Biochemist: A valine flanked by two glutamates stands out on this surface of molybdenum cofactor biosynthesis protein 1 from Rhabditida, a protein identified by orthology. Our binder is an antibody Fv.

Target sequence: MPAEGVPLNPHANLLTTDEIIQLAEIFAANGVEKIRLTGGEPTLRKDLVDIVARLSAIRGIRQIGLTTNGIVLARKLEQLVEAGLTKLN

Starting antibody: VH: QVQLQQSGAELVKPGASVKLSCTPSGFTTDLILIQWVKQRPEQGLEWIGRILLIIGSTKYDPKFQGKATITADTSSNTAYLQLSSLTSEDTAVYYCASANIGPTERGTLFYWGQGTTVTVSS VL: DIEMTQSPSSLGVSVGEKVTMSCKSSQNLFYSTVKKNFLAWYQQKPGQSPKLLIYWASELESGVPDRFTGTGSGTDFTLTISSVKAEDLAVYYCQQGLSSPLTFGAGTKLELK

Here is the predicted structure of the unmutated complex.
Amino acid sequence: MPAEGVPLNPHANLLTTDEIIQLAEIFAANGVEKIRLTGGEPTLRKDLVDIVARLSAIRGIRQIGLTTNGIVLARKLEQLVEAGLTKLN
Amino acid sequence: QVQLQQSGAELVKPGASVKLSCTPSGFTTDLILIQWVKQRPEQGLEWIGRILLIIGSTKYDPKFQGKATITADTSSNTAYLQLSSLTSEDTAVYYCASANIGPTERGTLFYWGQGTTVTVSS
Amino acid sequence: DIEMTQSPSSLGVSVGEKVTMSCKSSQNLFYSTVKKNFLAWYQQKPGQSPKLLIYWASELESGVPDRFTGTGSGTDFTLTISSVKAEDLAVYYCQQGLSSPLTFGAGTKLELK
């Protein structure tokens, strides 16, 4: 198991929100405890806060991380933390 | 092991100010929300406000604006609650509390400090 | 603000009895995005900090005995202790976590006879 969590790429052209959640549920069912939202620039998704909120409700997930290349605005970070974000890289 | 260590009891005069501290340890995340809760003798729990330690952003219950100031020192990883213009109504135990280190909604208080007793006495 | 109303204010029970206590919120606590009710229950024993028992209305916190059960949804919630033990002497608080300011009920004091 990766120490930093299993990477998920929430890029809009690759996966819908429901597909991201379905993948995370499959990972959780197979014992994965850490999810890391990576790839491209995940903060560009309009539904990123909702994705984090939905991930936070998955039984067995113990860490939700965000890896970003850009500046995260303070207001956005507050919304993400309130939704269940546990780590920022 | 996750802990919230609070500063010691305070005996203070009316009209003075006091500054209480809360230092988290054992957290595996940098994204720590510290919540402050007041409990007067024989009364229930009142949420004062909270701070996101990494950036220092705050929210308050409006009834504590002007009374309470929540700050953080990132170099010491410590949150502070300052109470100003103290009166007998401020005599209480003050708790800091925090959400789970795992991903849950952040309004639930999974970890509690031991509490700091503030007594306002002439 | 979301008002939280608990009843009864105090309750006398014997060891082994089933106990229920009520918590009502002035607004619906169901958050449709995560499909959870943002309602928590805390136990506070004399001289101690509050301790989380239940979150999301019905999820038992780690290390909490399974004699504690949270039920309800929307605006009406119940904490049940299936068989009271002497160590359950405490005040029990409900708390909504849906919106700021976070608000608590006034508590239900459980007393053993």
């Amino acid at each position: 198991m990766p120490a930093e969590g299993v990477p998920l790429n929430p890029h809009a052209n690759l996966l819908t929100t429901d597909e991201i959640i379905q993948l995370a549920e499959i990972f959780a069912a197979n014992g994965v405890e850490k999810i890391r939202l990576t790839g491209g620039e995940p903060t560009l998704r309009k539904d990123l806060v909702d994705i984090v909120a939905r991930l936070s409700a998955i039984r067995g997930i113990r860490q939700i991380g965000l890896t970003t290349n850009g500046i995260v605005l303070a207001r956005k970070l507050e919304q993400l933390v309130e939704a269940g974000l546990t780590k920022l890289n | 092991q996750v802990q919230l260590q609070q500063s010691g009891a305070e005996l203070v005069k009316p009209g003075a100010s006091v500054k209480l501290s809360c230092t988290p340890s054992g957290f595996t995340t940098d994204l720590i929300l510290i919540q402050w809760v007041k409990q007067r003798p024989e009364q229930g729990l009142e949420w004062i406000g909270r701070i996101l330690l990494i950036i220092g952003s705050t929210k308050y219950d409006p009834k504590f604006q002007g009374k309470a100031t929540i700050t953080a020192d990132t170099s010491s990883n410590t949150a502070y609650l300052q109470l100003s213009s103290l009166t007998s109504e401020d005599t209480a135990v003050y708790y800091c509390a925090s959400a789970n280190i795992g991903p849950t909604e952040r309004g639930t208080l999974f970890y509690w400090g031991q509490g700091t007793t503030v007594t306002v006495s002439s | 603000d979301i008002e939280m109303t608990q009843s009864p204010s105090s309750l006398g029970v014997s060891v082994g009895e089933k106990v229920t206590m009520s918590c009502k919120s002035s607004q619906n606590l169901f958050y449709s995005t995560v499909k959870k009710n943002f309602l928590a229950w805390y136990q506070q024993k004399p001289g101690q900090s509050p301790k989380l028992l239940i979150y999301w209305a019905s999820e038992l916190e780690s290390g909490v005995p399974d004699r504690f059960t949270g039920t309800g949804s929307g605006t009406d919630f119940t904490l049940t202790i299936s068989s009271v033990k002497a160590e359950d002497l405490a005040v029990y608080y409900c708390q909504q976590g849906l919106s700021s300011p976070l608000t608590f009920g006034a508590g239900t004091k459980l007393e053993l006879k």

Structural biologist: Every structure and binding outcome here is a computed prediction, with nothing measured. Numbering is sequential along each chain; H: and L: mark the heavy and light chains, and target residues have no prefix. That valine, Val81, starts out against H:Leu31, H:Leu33 and H:Leu52.

Biochemist: The first trial is H:R50Y with H:R106F. H:Arg50 forms salt bridges with Glu78 and Glu82, while H:Arg106 touches Glu82 and hydrogen-bonds to the backbone of Val81 and Leu85. Is binding unchanged?

Structural biologist: No, predicted binding goes down, and no reliable pose emerges. Neutral rings probably suit this acidic patch less well than arginines, though neither change is isolated.

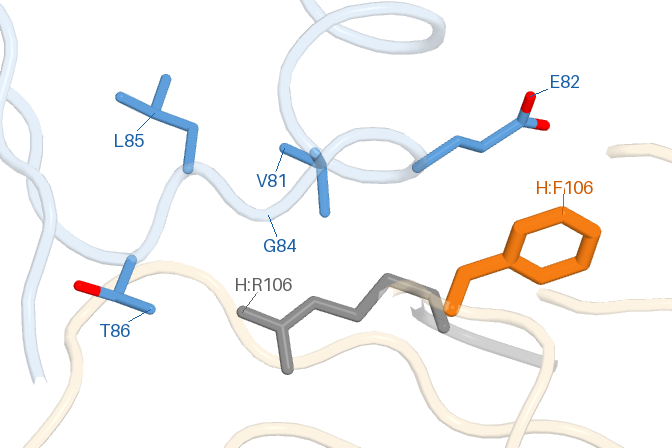
H:R106F near Val81, Glu82 and Leu85, with the old side chain gray, the new one orange and target residues blue. Here and below, any dashes link polar atoms that lie close in one sampled model; a bond that most other predictions lack is treated as absent in the text.

Biochemist: H:Pro103 lies against Ser56, Ile61 through Ile64, and Thr86. Which way does binding move with H:P103E plus H:R106P, replacing that same arginine?

Structural biologist: Sharply downward in the prediction, with the pose uncertain. Proline cannot donate the arginine's hydrogen bonds, and moving a proline within CDR-H3 may reshape the loop.

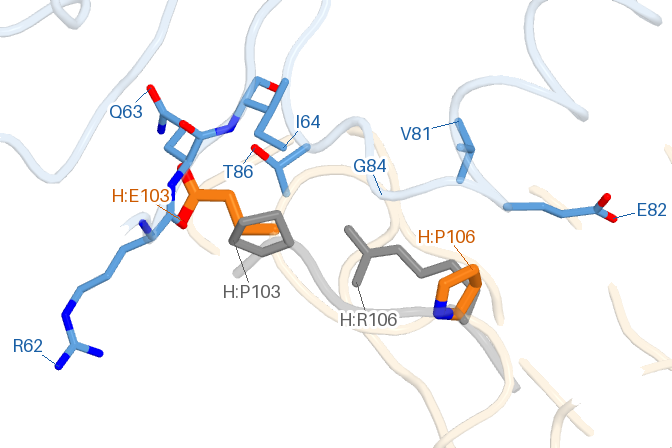
H:P103E and H:R106P overlaid on the earlier pose, near Arg62, Ile64 and Glu82.

Biochemist: Next come H:S57A, H:G102A, H:E105Q and H:L109F. The serine hydrogen-bonds to Glu78, the glycine grazes Arg62 and Thr86, the glutamate brushes Glu82, and the leucine has no lasting contact. In what direction, if any, would binding move?

Structural biologist: Upward, as modelled, so this becomes the parent sequence. H:Ala102 nestles against Ser56, Arg62 and Ile64, bonding backbone to backbone with Arg62. H:Gln105 meets Gly84 and hydrogen-bonds to the Leu85 backbone. H:Ala57 still touches Glu78, and H:Phe109 stays off the target. A better-seated loop and less negative charge near Glu82 may both help.

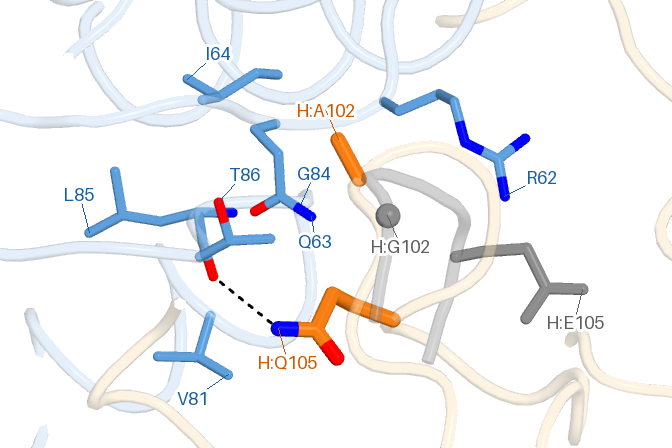
H:G102A and H:E105Q with Arg62, Ile64, Gly84 and Leu85.

Biochemist: H:F110Y and L:L60R replace residues with no stable target contact. Do we lose affinity?

Structural biologist: No, we gain predicted affinity, and both join the parent sequence. Neither new residue engages the target. H:Ala102 now reaches Gly84, but the contacts do not really explain the gain.

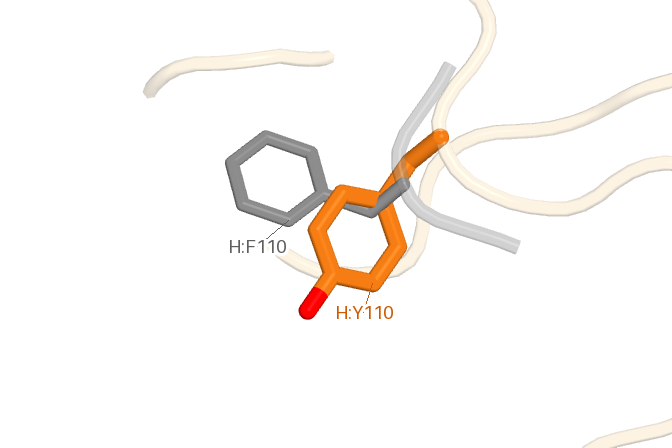
H:F110Y, with no target residue close enough to draw.

Biochemist: By now H:Pro103 only skims Ser56, Ile61 and Arg62, while L:Lys36 rests on Ala57. Do H:P103I and L:K36Y make a weaker binder?

Structural biologist: Yes, it is predicted to be much weaker. The isoleucine presses on Ser56, but the tyrosine hardly reaches Ala57. H:Gln105 leaves Val81 and Gly84, and H:Asn100 loses its hydrogen bond to Gln63, so the added bulk may displace CDR-H3.

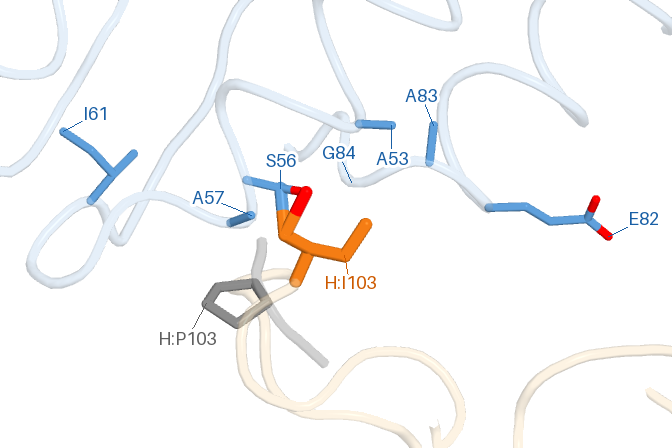
H:P103I near Ser56, Ala57 and Ile61.

Biochemist: Take H:L33Y, H:I54L, H:N100I and H:I101L. In order, the old residues touch Val81, graze Leu77, make a backbone hydrogen bond to Gln63 and lean on Arg62. Does this variant outperform the parent sequence?

Structural biologist: No, its computed binding falls far short. H:Tyr33 spans Val81 and Glu82, H:Leu54 still grazes Leu77, and H:Ile100 and H:Leu101 merely brush Arg62. H:Leu31 loses Leu88 and H:Leu52 loses Glu78, perhaps because the ring crowds the leucine cluster.

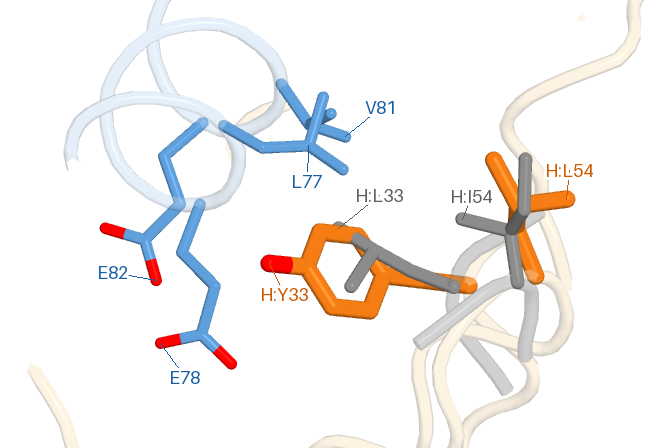
H:L33Y and H:I54L with Leu77, Glu78, Val81 and Glu82.

Biochemist: H:Leu52 covers Leu77, Glu78 and Val81, and L:Thr33 lightly touches Asp50, Ala53 and Arg54. Do H:L52I and L:T33G leave binding unchanged?

Structural biologist: Yes, predicted binding is about the same, and the parent sequence stays. The isoleucine keeps Glu78 and Val81, and the glycine just reaches Arg54. A similarly sized hydrophobic side chain seems an adequate substitute for H:Leu52.

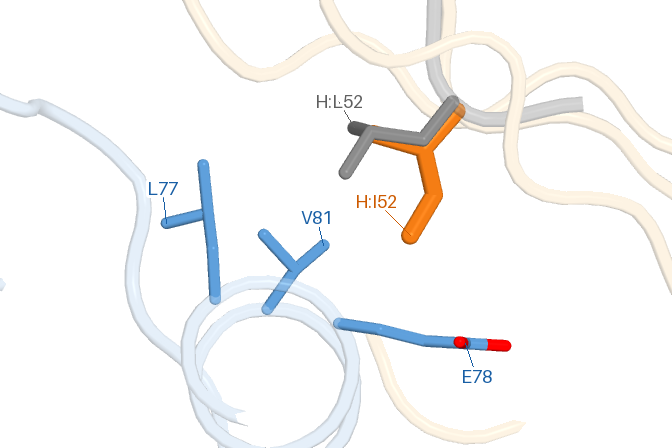
H:L52I with Leu77, Glu78 and Val81.

Biochemist: H:Asn100 has its bond to Gln63, while H:Arg106 now only brushes Glu82. Where does binding go with H:N100R and H:R106I?

Structural biologist: Steeply downward, the prediction says. H:Arg100 finds no steady partner, H:Ile106 settles against Ala53 and Ala83, and H:Ala102 loses Ile64, Gly84 and its bond to Arg62. That suggests a rearranged loop.

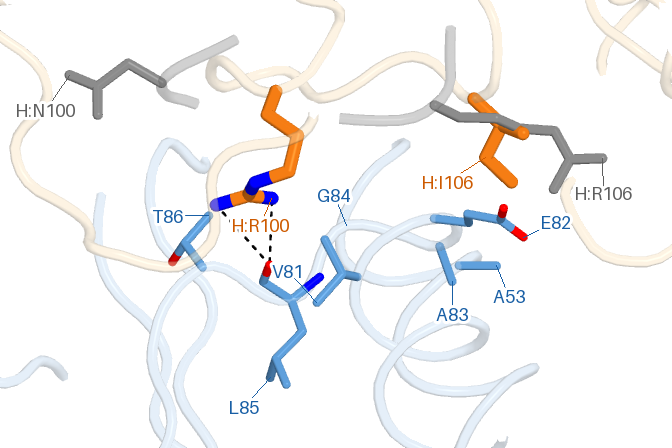
H:R106I and H:N100R, shown with Ala53, Glu82 and Ala83.

Biochemist: H:Ala102 fits against Ser56, Ile64 and Gly84 and bonds to Arg62, beside the lightly engaged H:Pro103. How, if at all, would H:A102T with H:P103S move binding?

Structural biologist: Downward in the model. H:Thr102 keeps a backbone hydrogen bond to Arg62 but loses the alanine's packing, and H:Ser103 skims Arg62 and Thr86. Branched threonine may be too large for the alanine's niche.

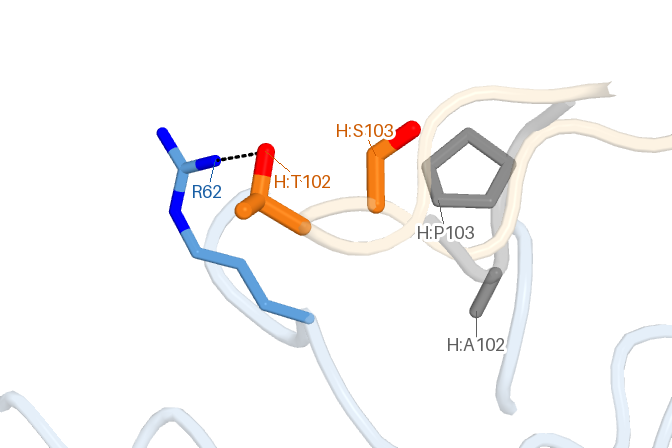
H:A102T and H:P103S near Arg62, with the old binder laid onto the new pose.

Biochemist: Now H:T29R, H:D30P, H:L31D and L:T33S. H:Thr29 and H:Asp30 hydrogen-bond to the Thr86 backbone, H:Leu31 sits among Leu77, Val81 and Leu85 through Leu88, and L:Thr33 has its faint contacts around Arg54. Do we lose affinity?

Structural biologist: Yes, predicted affinity falls a long way, leaving no trustworthy pose. Aspartate would put a charge into a hydrophobic patch, and proline lacks a backbone hydrogen to donate. Either could contribute.

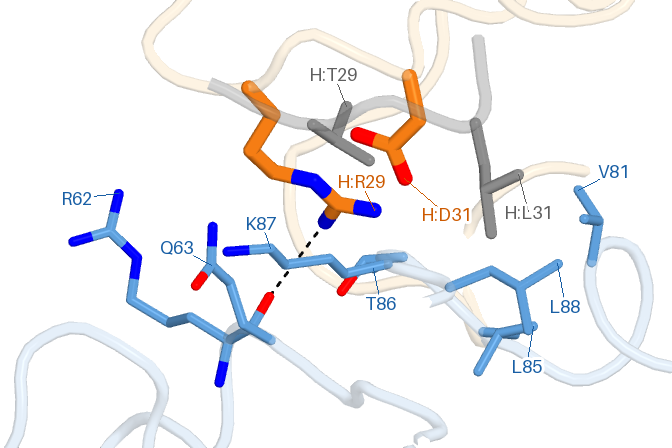
H:L31D and H:T29R with Val81, Thr86, Lys87 and Leu88.

Biochemist: H:Thr29 holds Thr86, H:Gln105 contacts Val81 and Gly84 through Thr86, H:Arg106 brushes Glu82, and L:Val34 meets Ala53 and Ala57. Do H:T29Q, H:Q105Y, H:R106Y and L:V34I weaken the binder?

Structural biologist: Yes, greatly, by prediction. H:Gln29 touches Thr86 without the hydrogen bond, and H:Tyr105 disengages. H:Tyr106 lies on Glu82 and L:Ile34 adds Arg54, but this packing apparently cannot replace the lost contacts.

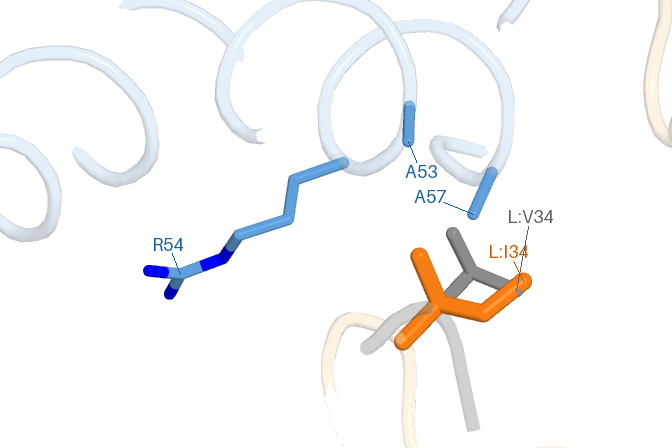
L:V34I with Ala53, Arg54 and Ala57.

Biochemist: H:P103T and L:K36V revisit the proline skimming Ser56 and the lysine on Ala57. Does that variant beat the parent sequence?

Structural biologist: No, it is expected to bind less well. The threonine grazes Ser56, Ile58 and Ile61, and the valine, perhaps too short, loses Ala57. H:Ala102 also slips off Gly84.

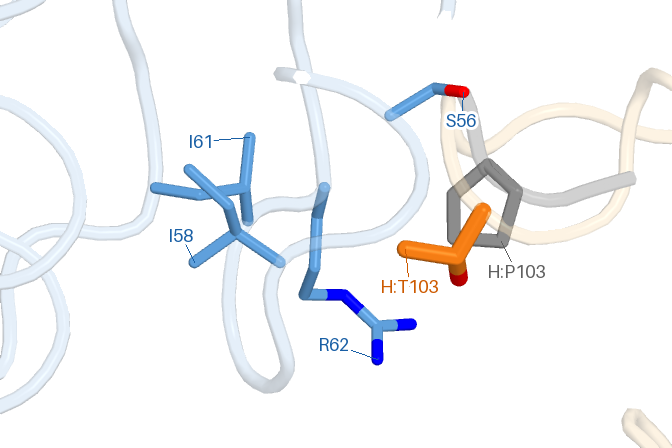
H:P103T with Ser56, Ile58, Ile61 and Arg62.

Biochemist: H:P103S replaces that lightly touching proline again, now with L:E61D, where the glutamate has no steady contact. Is binding unchanged?

Structural biologist: No, predicted binding goes up, and both enter the parent sequence. The serine only brushes Ser56, and the aspartate stays off the target. Some contacts with Ala57 and the H:Asn100 bond disappear, but H:Thr28 bonds to Gln63, H:Asp30 meets Lys87, and H:Leu31 pairs backbones with Thr86. The benefit looks indirect, and it casts suspicion on H:A102T in the earlier serine trial.

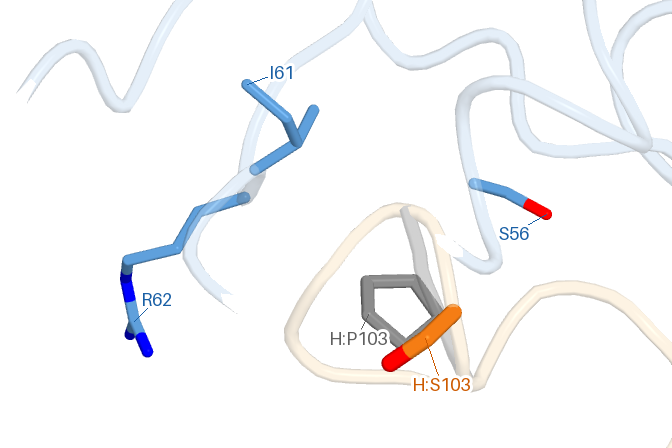
H:P103S with Ser56, Ile61 and Arg62.

Biochemist: H:Leu52 covers Leu77, Glu78 and Val81, and H:Ile55 touches Ala74 and Leu77. Which direction does binding take with H:L52V and H:I55W?

Structural biologist: Far downward, as computed. The tryptophan reaches Leu77 and Val81, while the valine loses contact. Since isoleucine is tolerated there, valine may be too short, or the bulky tryptophan may hold it away.

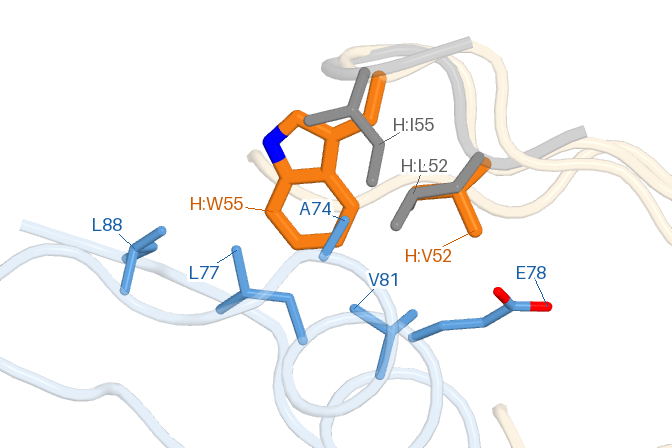
H:I55W and H:L52V with Ala74, Leu77, Glu78 and Val81.

Biochemist: H:Thr28 bonds to Gln63 and Lys87, H:Leu33 rests on Val81, H:Ser103 brushes Ser56, and L:Thr33 now lies against Asp50 and Arg54. Would H:T28I, H:L33T, H:S103T and L:T33S move binding either way?

Structural biologist: Strongly downward in the prediction. H:Thr103 and L:Ser33 gain hydrogen bonds to Ile61 and Asp50, respectively. However, H:Ile28 has only a backbone bond to Gln63, and H:Thr33 scarcely reaches Val81, which H:Gln105 also leaves. Uncovering Val81 may outweigh the new bonds.

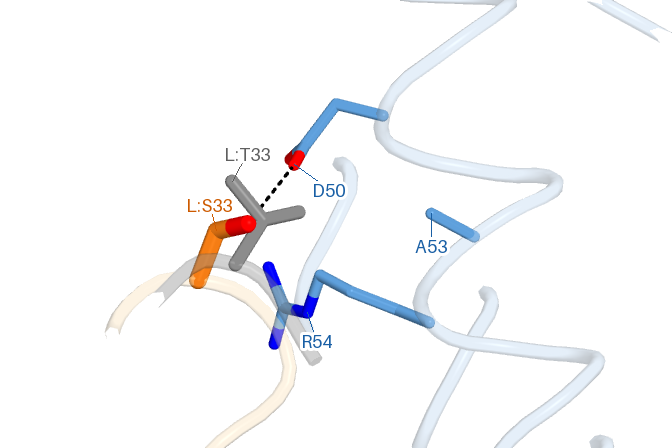
L:T33S with Asp50, Ala53 and Arg54.

Biochemist: H:Thr58 grazes Glu78 and H:Ile101 leans on Arg62. Does H:T58H with H:I101R outperform the parent sequence?

Structural biologist: No, they are predicted to perform about alike, so neither change is kept. The histidine still grazes Glu78. H:Arg101 bonds to the Ile61 backbone but lies against Arg62, where charge repulsion may cancel the benefit.

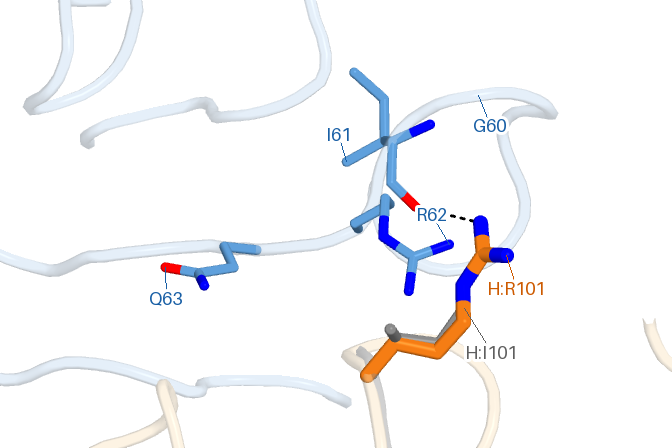
H:I101R with Gly60, Ile61, Arg62 and Gln63.

Biochemist: Which design comes out best overall?

Structural biologist: The one carrying H:S57A, H:G102A, H:P103S, H:E105Q, H:L109F, H:F110Y, L:L60R and L:E61D, predicted to bind far better than the start.

Its sequence is: VH: QVQLQQSGAELVKPGASVKLSCTPSGFTTDLILIQWVKQRPEQGLEWIGRILLIIGATKYDPKFQGKATITADTSSNTAYLQLSSLTSEDTAVYYCASANIASTQRGTFYYWGQGTTVTVSS VL: DIEMTQSPSSLGVSVGEKVTMSCKSSQNLFYSTVKKNFLAWYQQKPGQSPKLLIYWASERDSGVPDRFTGTGSGTDFTLTISSVKAEDLAVYYCQQGLSSPLTFGAGTKLELK

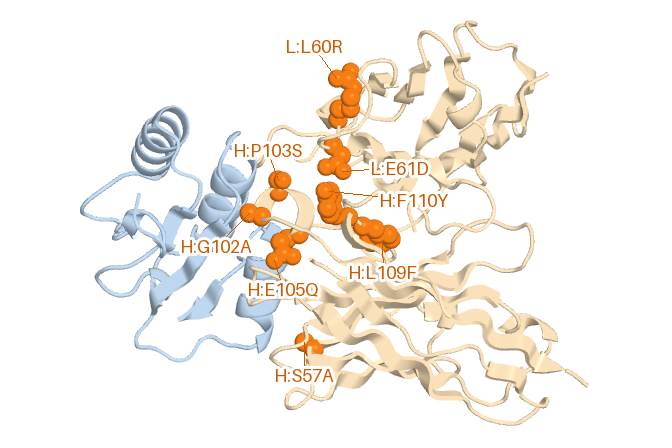
The final complex, with the target pale blue, the binder pale orange and side chains that differ from the start as orange spheres.

Biochemist: So what does this target want from a binder?

Structural biologist: The predictions favor medium-sized aliphatic side chains over Leu77, Val81 and Leu88, supplied by H:Leu31, H:Leu33, H:Leu52 and H:Ile55, with positive H:Arg50 and H:Lys59 facing the flanking glutamates. They favor hydrogen bonds to exposed target backbone: CDR-H1 at Thr86, small H:Ala102 at Arg62, and neutral, polar H:Gln105 at Leu85. The light chain adds packing around Ala53 and Ala57, and L:Glu59 pairs with Arg59.

They disfavor charge, aromatic bulk or shorter side chains in the aliphatic cluster, and larger or branched replacements for H:Ala102 and H:Ser103. Every variant lacking H:Arg106 also fares worse, even once its direct contact is slight. These changes all come in groups, so each single-position preference remains an inference.